Mutating a nanobody against a DUF2262 domain protein

The starting design is a nanobody (VHH) that lays its CDR2 along an exposed strand of the target, a DUF2262 domain-containing protein from an Armatimonadota bacterium, with CDR3 resting on a neighbouring loop. Structures and binding effects here are all computed, not measured, and may be mistaken.

Target sequence: MRETRITDPVIGELKWEGDRWTGELRLSPRRKTEINISVPDDSEEVPDAARERFAWIMANEKRLRLAVAERMRGDVWSDDPEDTSLSAEQFAERIVAENIDLLAEPKSSEEGAIDFSMWYDDDMLFGGHVLISDFTKDGELLKVEVHG

Starting nanobody: DVQLVESGGGLVQAGGSLRVSCAASGRTFNDLPMGWFRQAPGKEREFVAAIIIKSVILYYADSVKGRFTISRDSAKNTVYLQMNSLKPEDTAVYYCAAGEPSKGKPPPRPDNYKYWGQGTQVTVSS

Structure prediction before any mutation:
Amino acid sequence: MRETRITDPVIGELKWEGDRWTGELRLSPRRKTEINISVPDDSEEVPDAARERFAWIMANEKRLRLAVAERMRGDVWSDDPEDTSLSAEQFAERIVAENIDLLAEPKSSEEGAIDFSMWYDDDMLFGGHVLISDFTKDGELLKVEVHG
Amino acid sequence: DVQLVESGGGLVQAGGSLRVSCAASGRTFNDLPMGWFRQAPGKEREFVAAIIIKSVILYYADSVKGRFTISRDSAKNTVYLQMNSLKPEDTAVYYCAAGEPSKGKPPPRPDNYKYWGQGTQVTVSS
Repeated sequence: MRETRITDPVIGELKWEGDRWTGELRLSPRRKTEINISVPDDSEEVPDAARERFAWIMANEKRLRLAVAERMRGDVWSDDPEDTSLSAEQFAERIVAENIDLLAEPKSSEEGAIDFSMWYDDDMLFGGHVLISDFTKDGELLKVEVHG
Repeated sequence: DVQLVESGGGLVQAGGSLRVSCAASGRTFNDLPMGWFRQAPGKEREFVAAIIIKSVILYYADSVKGRFTISRDSAKNTVYLQMNSLKPEDTAVYYCAAGEPSKGKPPPRPDNYKYWGQGTQVTVSS
């Protein structure tokens, strides 16, 4: 029986789900953020690359959220002036990370290599959907999918 | 004079795949939604998928998520819809649509689209 729960020195409390590690953290007082950590084939260890990516994301979280905000603020699904006139900073304060996907290896796409994804609660700006935002390893926003 | 021209429709068996294209002429739609709606006989036209080409912002109807992929070739002012795992209920006329600036309305609503193609038939047999 393999160990199902660990305390990772960088990421904190993690649970093995049989094919990936999961954890929870709090980036905002408004909700918990899940983290999903993929592992290479035949591995059950938390990758060093995942620890490095996690630390980098924590140091850059506001910048990542601002990039999503700048991309999306002109396209909100609302006629309410409070929603349509948001600055990037105001929009970024409205969205909250609900999930972080750390990939074992970059995933090829037509827009570039996806290294990780940030899933944002949309605060009803897009009808109660999730903003799945795909980033390169250097934090370049490749695309946003409005997911419901 | 704006024109949207669909192509790639046809007959395919359930579980199969088909790719439809929409080429726009007369103006550039890089910062406007372009996408796909469909209408089966006796039903209302329904949203399928849309993309804002320049920003790469994607929208999908729940019924097609995971099966359909919208993409673009901005150099050709063209969007594509790759339809995989097709079901008989996907049978419809598929219409290309392109939006209008300054509306501020969400891409799923047909009222937000000014330009429409003539449609291409997709038929999925069991």

Numbering is sequential along each chain, not by an antibody scheme. In CDR2, Val56 and Leu58 pair their backbones with the target strand at Val144 and Val146. Binder Ser55 and Ile57 meet a target helix carrying Arg71 and Met72, while binder Tyr59, Pro106, Pro107 and Pro108 gather around the target's Trp77. From the framework, Tyr60 touches target Glu145, Lys65 touches target His147, and Arg72 forms a salt bridge with target Glu111. All mutations are in the binder, and each trial is compared with the baseline, the best design so far.

In the Tyr59Leu variant, the predicted hold on the target is weaker. The tyrosine lies against target Trp77 and Val146, and with leucine the binder cannot be placed reliably. A shorter side chain with no polar tip may serve this spot poorly.

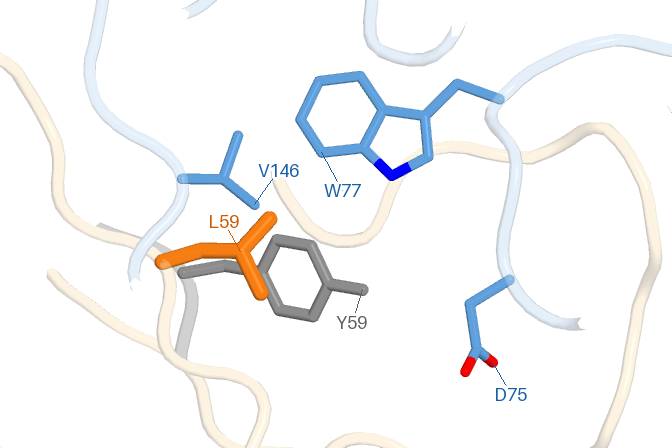
Tyr59Leu near target Asp75, Trp77 and Val146, with the old side chain gray, the new one orange and target residues blue. In every panel, a dashed line is a polar contact in that particular model; a bond that most other predictions lack is treated as absent in the text.

Binding-wise, Ile57His is predicted to be badly impaired. Isoleucine sits against Arg71 and Met72 of the target helix, whereas the histidine variant has no dependable pose. A polar ring is probably a poor substitute for compact hydrocarbon here.

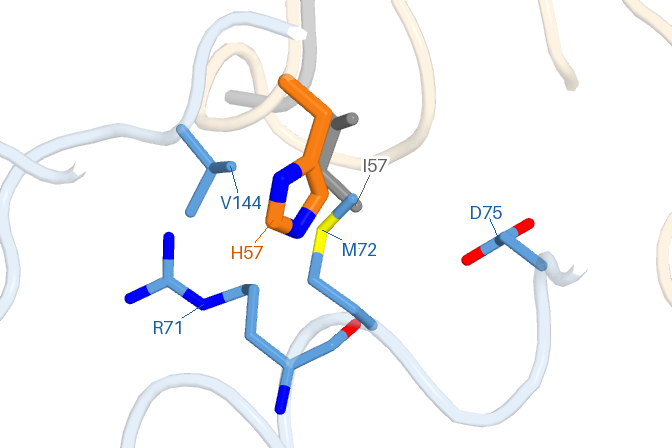
Ile57His overlaid on the baseline pose, with target Arg71, Met72, Asp75 and Val144.

For Ile57Glu, computed binding worsens sharply, and the pose is again uncertain. A carboxylate might seem a good partner for target Arg71, but it likely costs too much to put a charge in the hydrophobic contact with Met72.

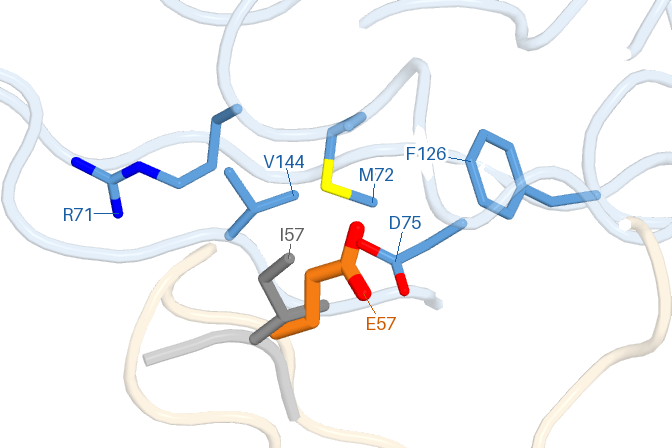
Ile57Glu overlaid on the baseline pose, with target Arg71, Met72, Asp75, Phe126 and Val144.

Given Leu58Pro, expected binding is greatly diminished, with no clear placement. Leu58 hydrogen-bonds through its backbone to target Val144 and Val146. Proline has no amide hydrogen and restricts the backbone, so it probably breaks this strand pairing.

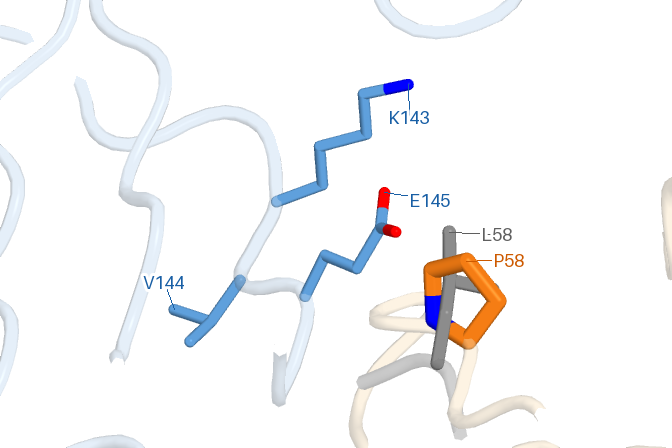
Leu58Pro overlaid on the baseline pose, with target Lys143, Val144 and Glu145.

Ser55Thr/Leu58Phe is predicted to leave the nanobody a poorer binder. Ser55 touches target Arg71 and bonds to it through the backbone, and Leu58 pairs with the strand. The variant's pose is too uncertain to show what becomes of either contact, and neither mutation can be singled out.

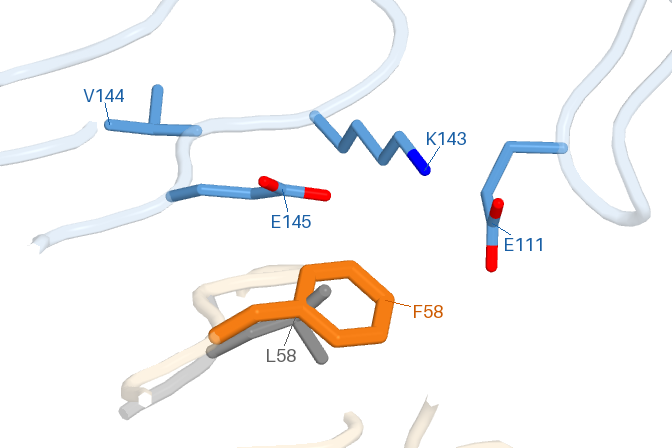
Leu58Phe from the double mutant, with target Glu111, Lys143, Val144 and Glu145.

With Ile52Thr/Pro107Phe, predicted binding drops steeply and no trustworthy pose emerges. Ile52 only grazes target Asp75, while Pro107 rests on target Trp77. Trading a rigid proline for a bulky ring could reshape CDR3, but the threonine may share the blame.

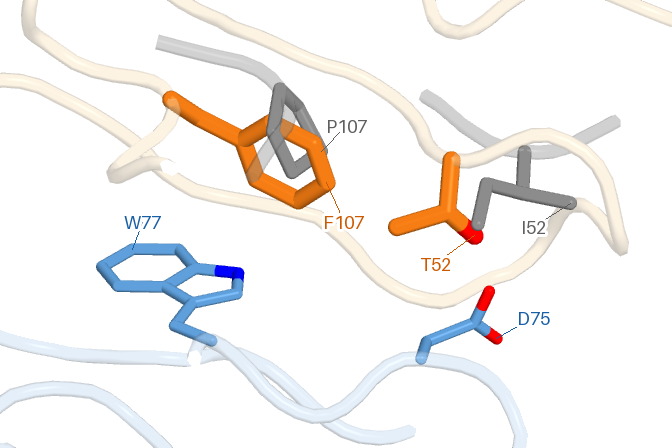
Pro107Phe and Ile52Thr, with target Asp75 and Trp77.

In the Pro108Lys variant, the modelled hold is essentially unchanged. The proline's contact with target Trp77 gives way to a hydrogen bond from lysine to the backbone of target Gly148, which binder Asp62 now touches too. The exchange seems about even, and the baseline stays.

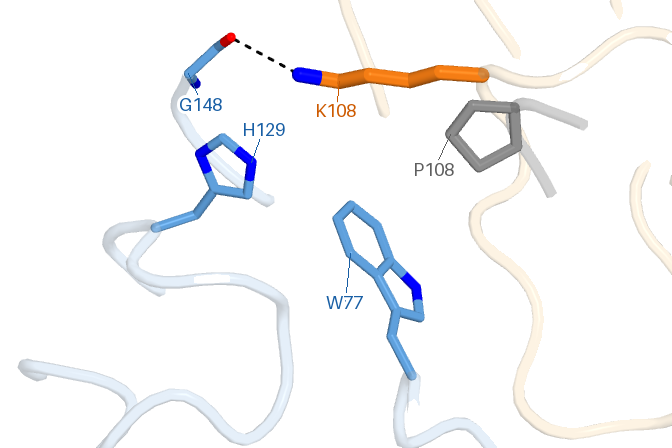
Pro108Lys, with target Trp77, His129 and Gly148.

Gly104Val is predicted to impair binding severely and leaves the pose unresolved. This CDR3 glycine merely brushes target Val76, Ser78 and Asp79, so lost contacts explain little. The loop may need a backbone shape or a close approach that valine cannot manage.

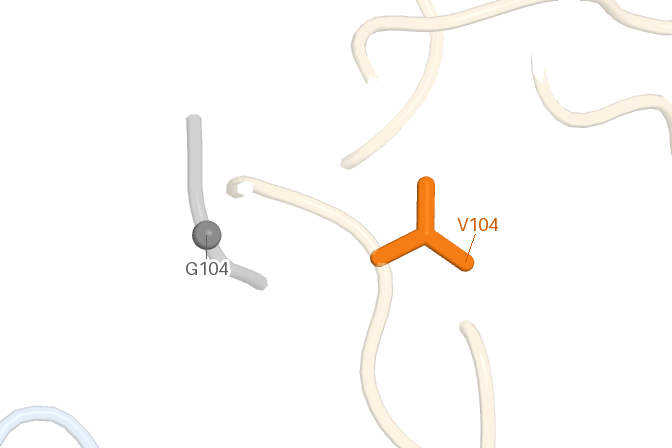
Gly104Val overlaid on the baseline pose, with no target residue close enough to draw.

For Ser55Lys/Pro106Asn, computed binding improves. Lys55 keeps the serine's contacts with target Arg71 and adds a salt bridge to target Asp75. Asn106 stays against target Trp77, and binder Lys105 now reaches Asp75 as well. Positive charge around that aspartate is a plausible reason, though neither mutation is tested alone. Both go into the new baseline.

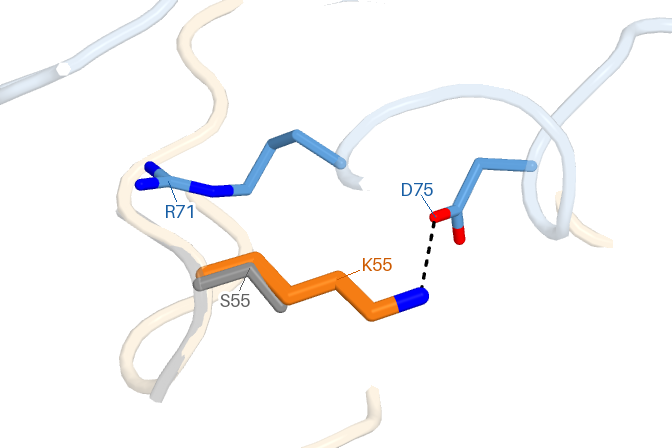
Ser55Lys from the double mutant, with target Arg71 and Asp75.

Given Asn106Leu, expected binding is diminished. Leucine still touches target Trp77, but binder Lys105 loses its contact with target Asp75. Position 106 may matter more for how it sets up the loop than for how greasy it is.

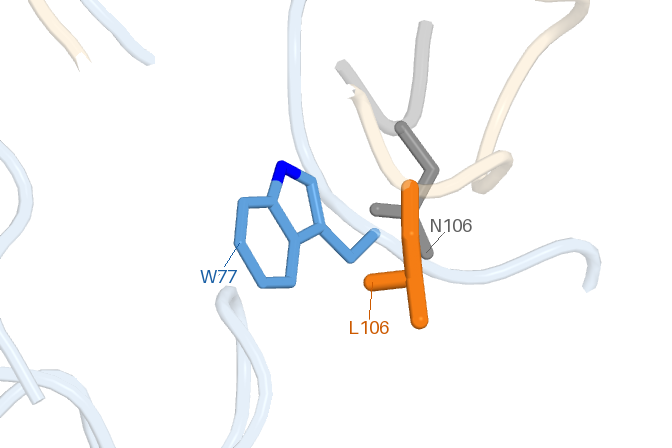
Asn106Leu beside target Trp77.

Lys55Arg is predicted to leave the nanobody about as good a binder. Arginine keeps the contacts with target Arg71 and the salt bridge to target Asp75, and adds a hydrogen bond to the Arg71 backbone. Either long, positive side chain appears to serve, and lysine stays.

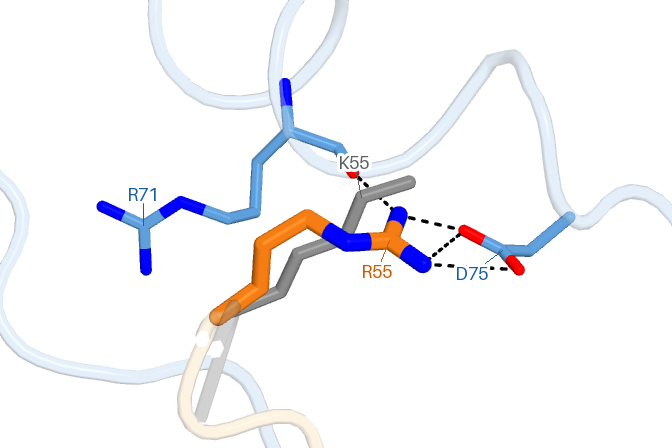
Lys55Arg, with target Arg71 and Asp75.

With Leu58Met/Asp111Glu, predicted binding stays level. Methionine keeps the strand pairing and leucine's present contact with target Glu145, and also reaches target Lys143. Binder residue 111 makes no lasting contact in either form. Binder Tyr60 gains backbone bonds to target Val146 and Gly148 and touches His147, while Lys55 no longer rests against target Arg71. Neither mutation is kept.

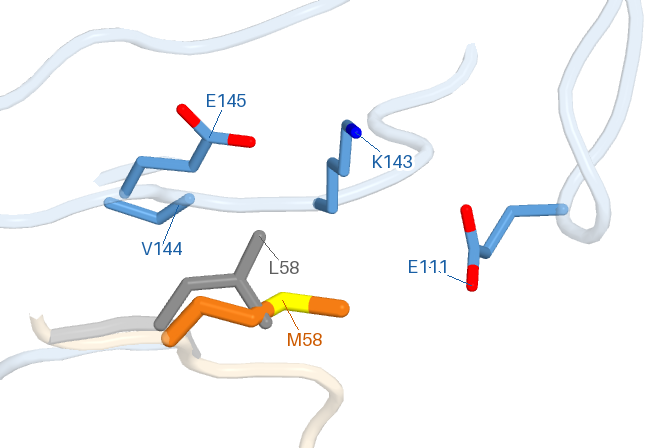
Leu58Met from the double mutant, with target Glu111, Lys143, Val144 and Glu145.

In the Lys55Arg/Leu58Pro variant, the predicted hold is much weaker, and the binder has no reliable placement. Arg55 alone is neutral and Pro58 alone is very damaging on the starting design, so disrupted pairing with target Val144 and Val146 is the likely cause.

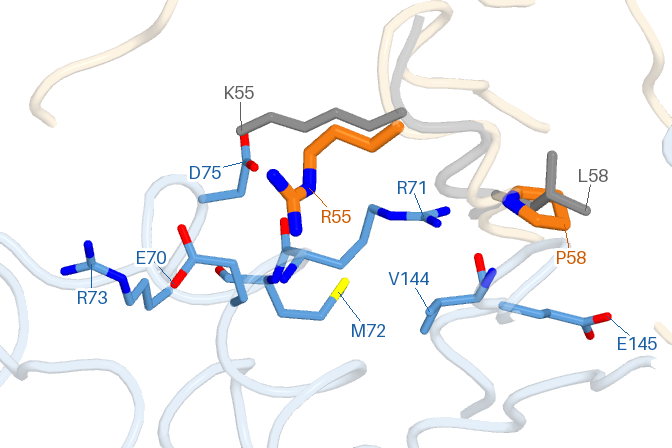
Lys55Arg and Leu58Pro overlaid on the baseline pose, with target residues including Arg71, Asp75, Val144 and Glu145.

Binding-wise, Leu58Tyr is modelled as roughly unchanged. Tyrosine preserves the strand pairing, lies across target Glu111, Lys143 and Glu145, and hydrogen-bonds to that Glu111. Binder Tyr60 again extends the pairing, but Lys55 eases off target Arg71 and Lys105 leaves target Asp75. Gains and losses may cancel, and leucine stays.

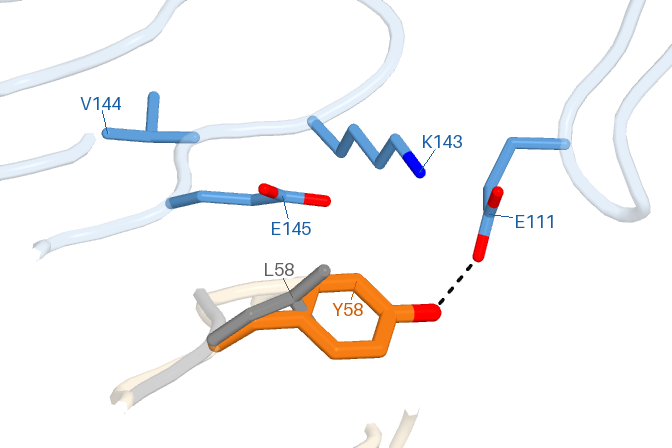
Leu58Tyr, with target Glu111, Lys143, Val144 and Glu145.

For Leu58Gly, computed binding worsens. The backbone bonds to target Val144 and Val146 survive, and binder Tyr60 even gains contacts with Val146 and His147, but the side-chain contact with target Glu145 is gone. Glycine's flexibility probably also makes the strand costlier to hold in shape.

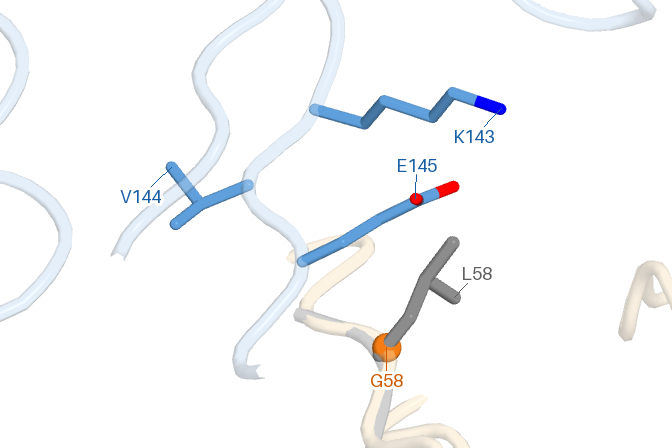
Leu58Gly, with target Lys143, Val144 and Glu145.

Given Ile52Ser, expected binding is diminished. The isoleucine's faint contact with target Asp75 disappears, and binder Tyr60 comes away from target Glu145. That so peripheral a residue matters suggests its bulk helps support CDR2.

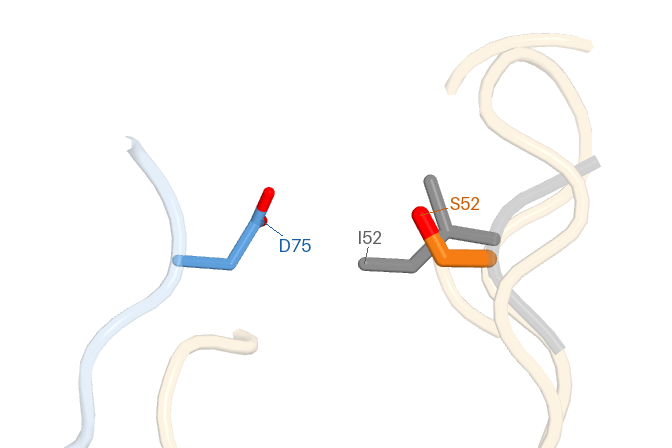
Ile52Ser near target Asp75.

Tyr59Lys is predicted to make the nanobody a better binder. Lysine keeps the contacts with target Trp77 and Val146 and adds hydrogen bonds to the backbone of Val146 and Gly148. Binder Lys65 gains a salt bridge to target Glu145, although Ile57 loses touch with target Arg71. Unlike leucine, lysine offers both reach and a hydrogen-bonding tip, which may be what this site rewards. It joins the baseline.

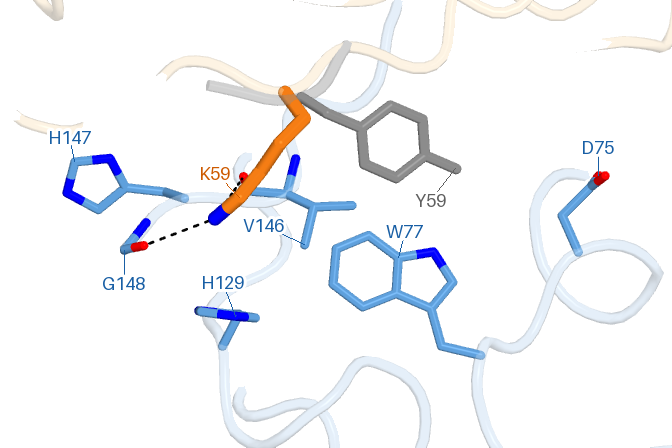
Tyr59Lys, with target Asp75, Trp77, His129, Val146, His147 and Gly148.

With Pro108Thr, predicted binding rises. By now the proline only skims target Trp77, and threonine does the same. The difference shows at binder Lys105, which settles against target Val76 and Trp77 while giving up a salt bridge to Asp75 and a backbone bond to Trp77. The loop may sit more comfortably, but the contacts do not clearly explain the gain. Thr108 is kept.

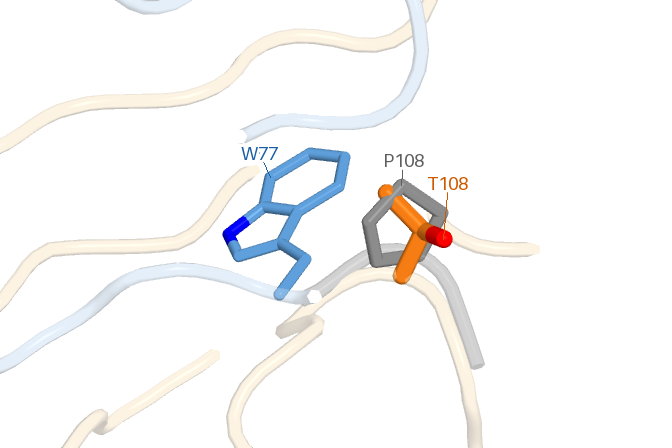
Pro108Thr near target Trp77.

The best design overall is therefore Ser55Lys/Tyr59Lys/Pro106Asn/Pro108Thr, predicted to bind far better than the start and with a confidently modelled interface.

Final sequence: DVQLVESGGGLVQAGGSLRVSCAASGRTFNDLPMGWFRQAPGKEREFVAAIIIKKVILKYADSVKGRFTISRDSAKNTVYLQMNSLKPEDTAVYYCAAGEPSKGKNPTRPDNYKYWGQGTQVTVSS

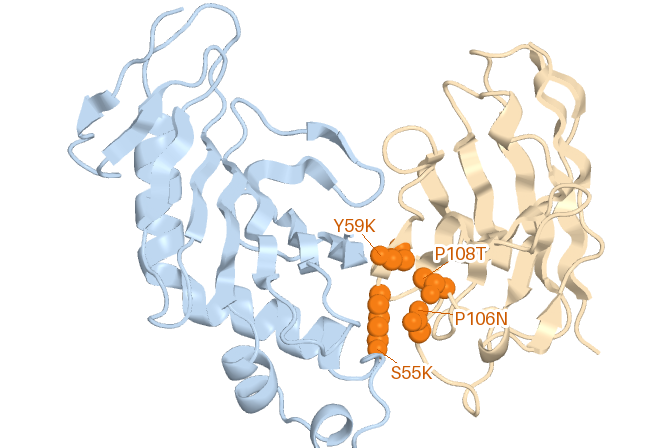
The final complex, with the target pale blue, the binder pale orange and the mutated side chains as orange spheres.

For this target, the predictions favor a CDR2 that pairs through binder positions 56 and 58 with the target strand at Val144 and Val146. Leucine suits 58, and tyrosine or methionine appears tolerated. Position 57 does best with hydrophobic isoleucine against target Met72, and 55 with lysine or arginine reaching target Asp75. At 59 the favored residue is lysine, which lies along target Trp77 and bonds to the backbone at the target's C-terminal end.

Around that core, the final model has binder Lys105, Asn106 and Pro107 against target Trp77, with threonine preferred to proline at 108. Binder Lys65 pairs with target Glu145, and binder Arg72 with target Glu110 and Glu111. The predictions argue against proline or glycine at 58, histidine or glutamate at 57, and leucine at 59 or 106. They also favor leaving binder Ile52 and Gly104 alone, little as those residues touch the target.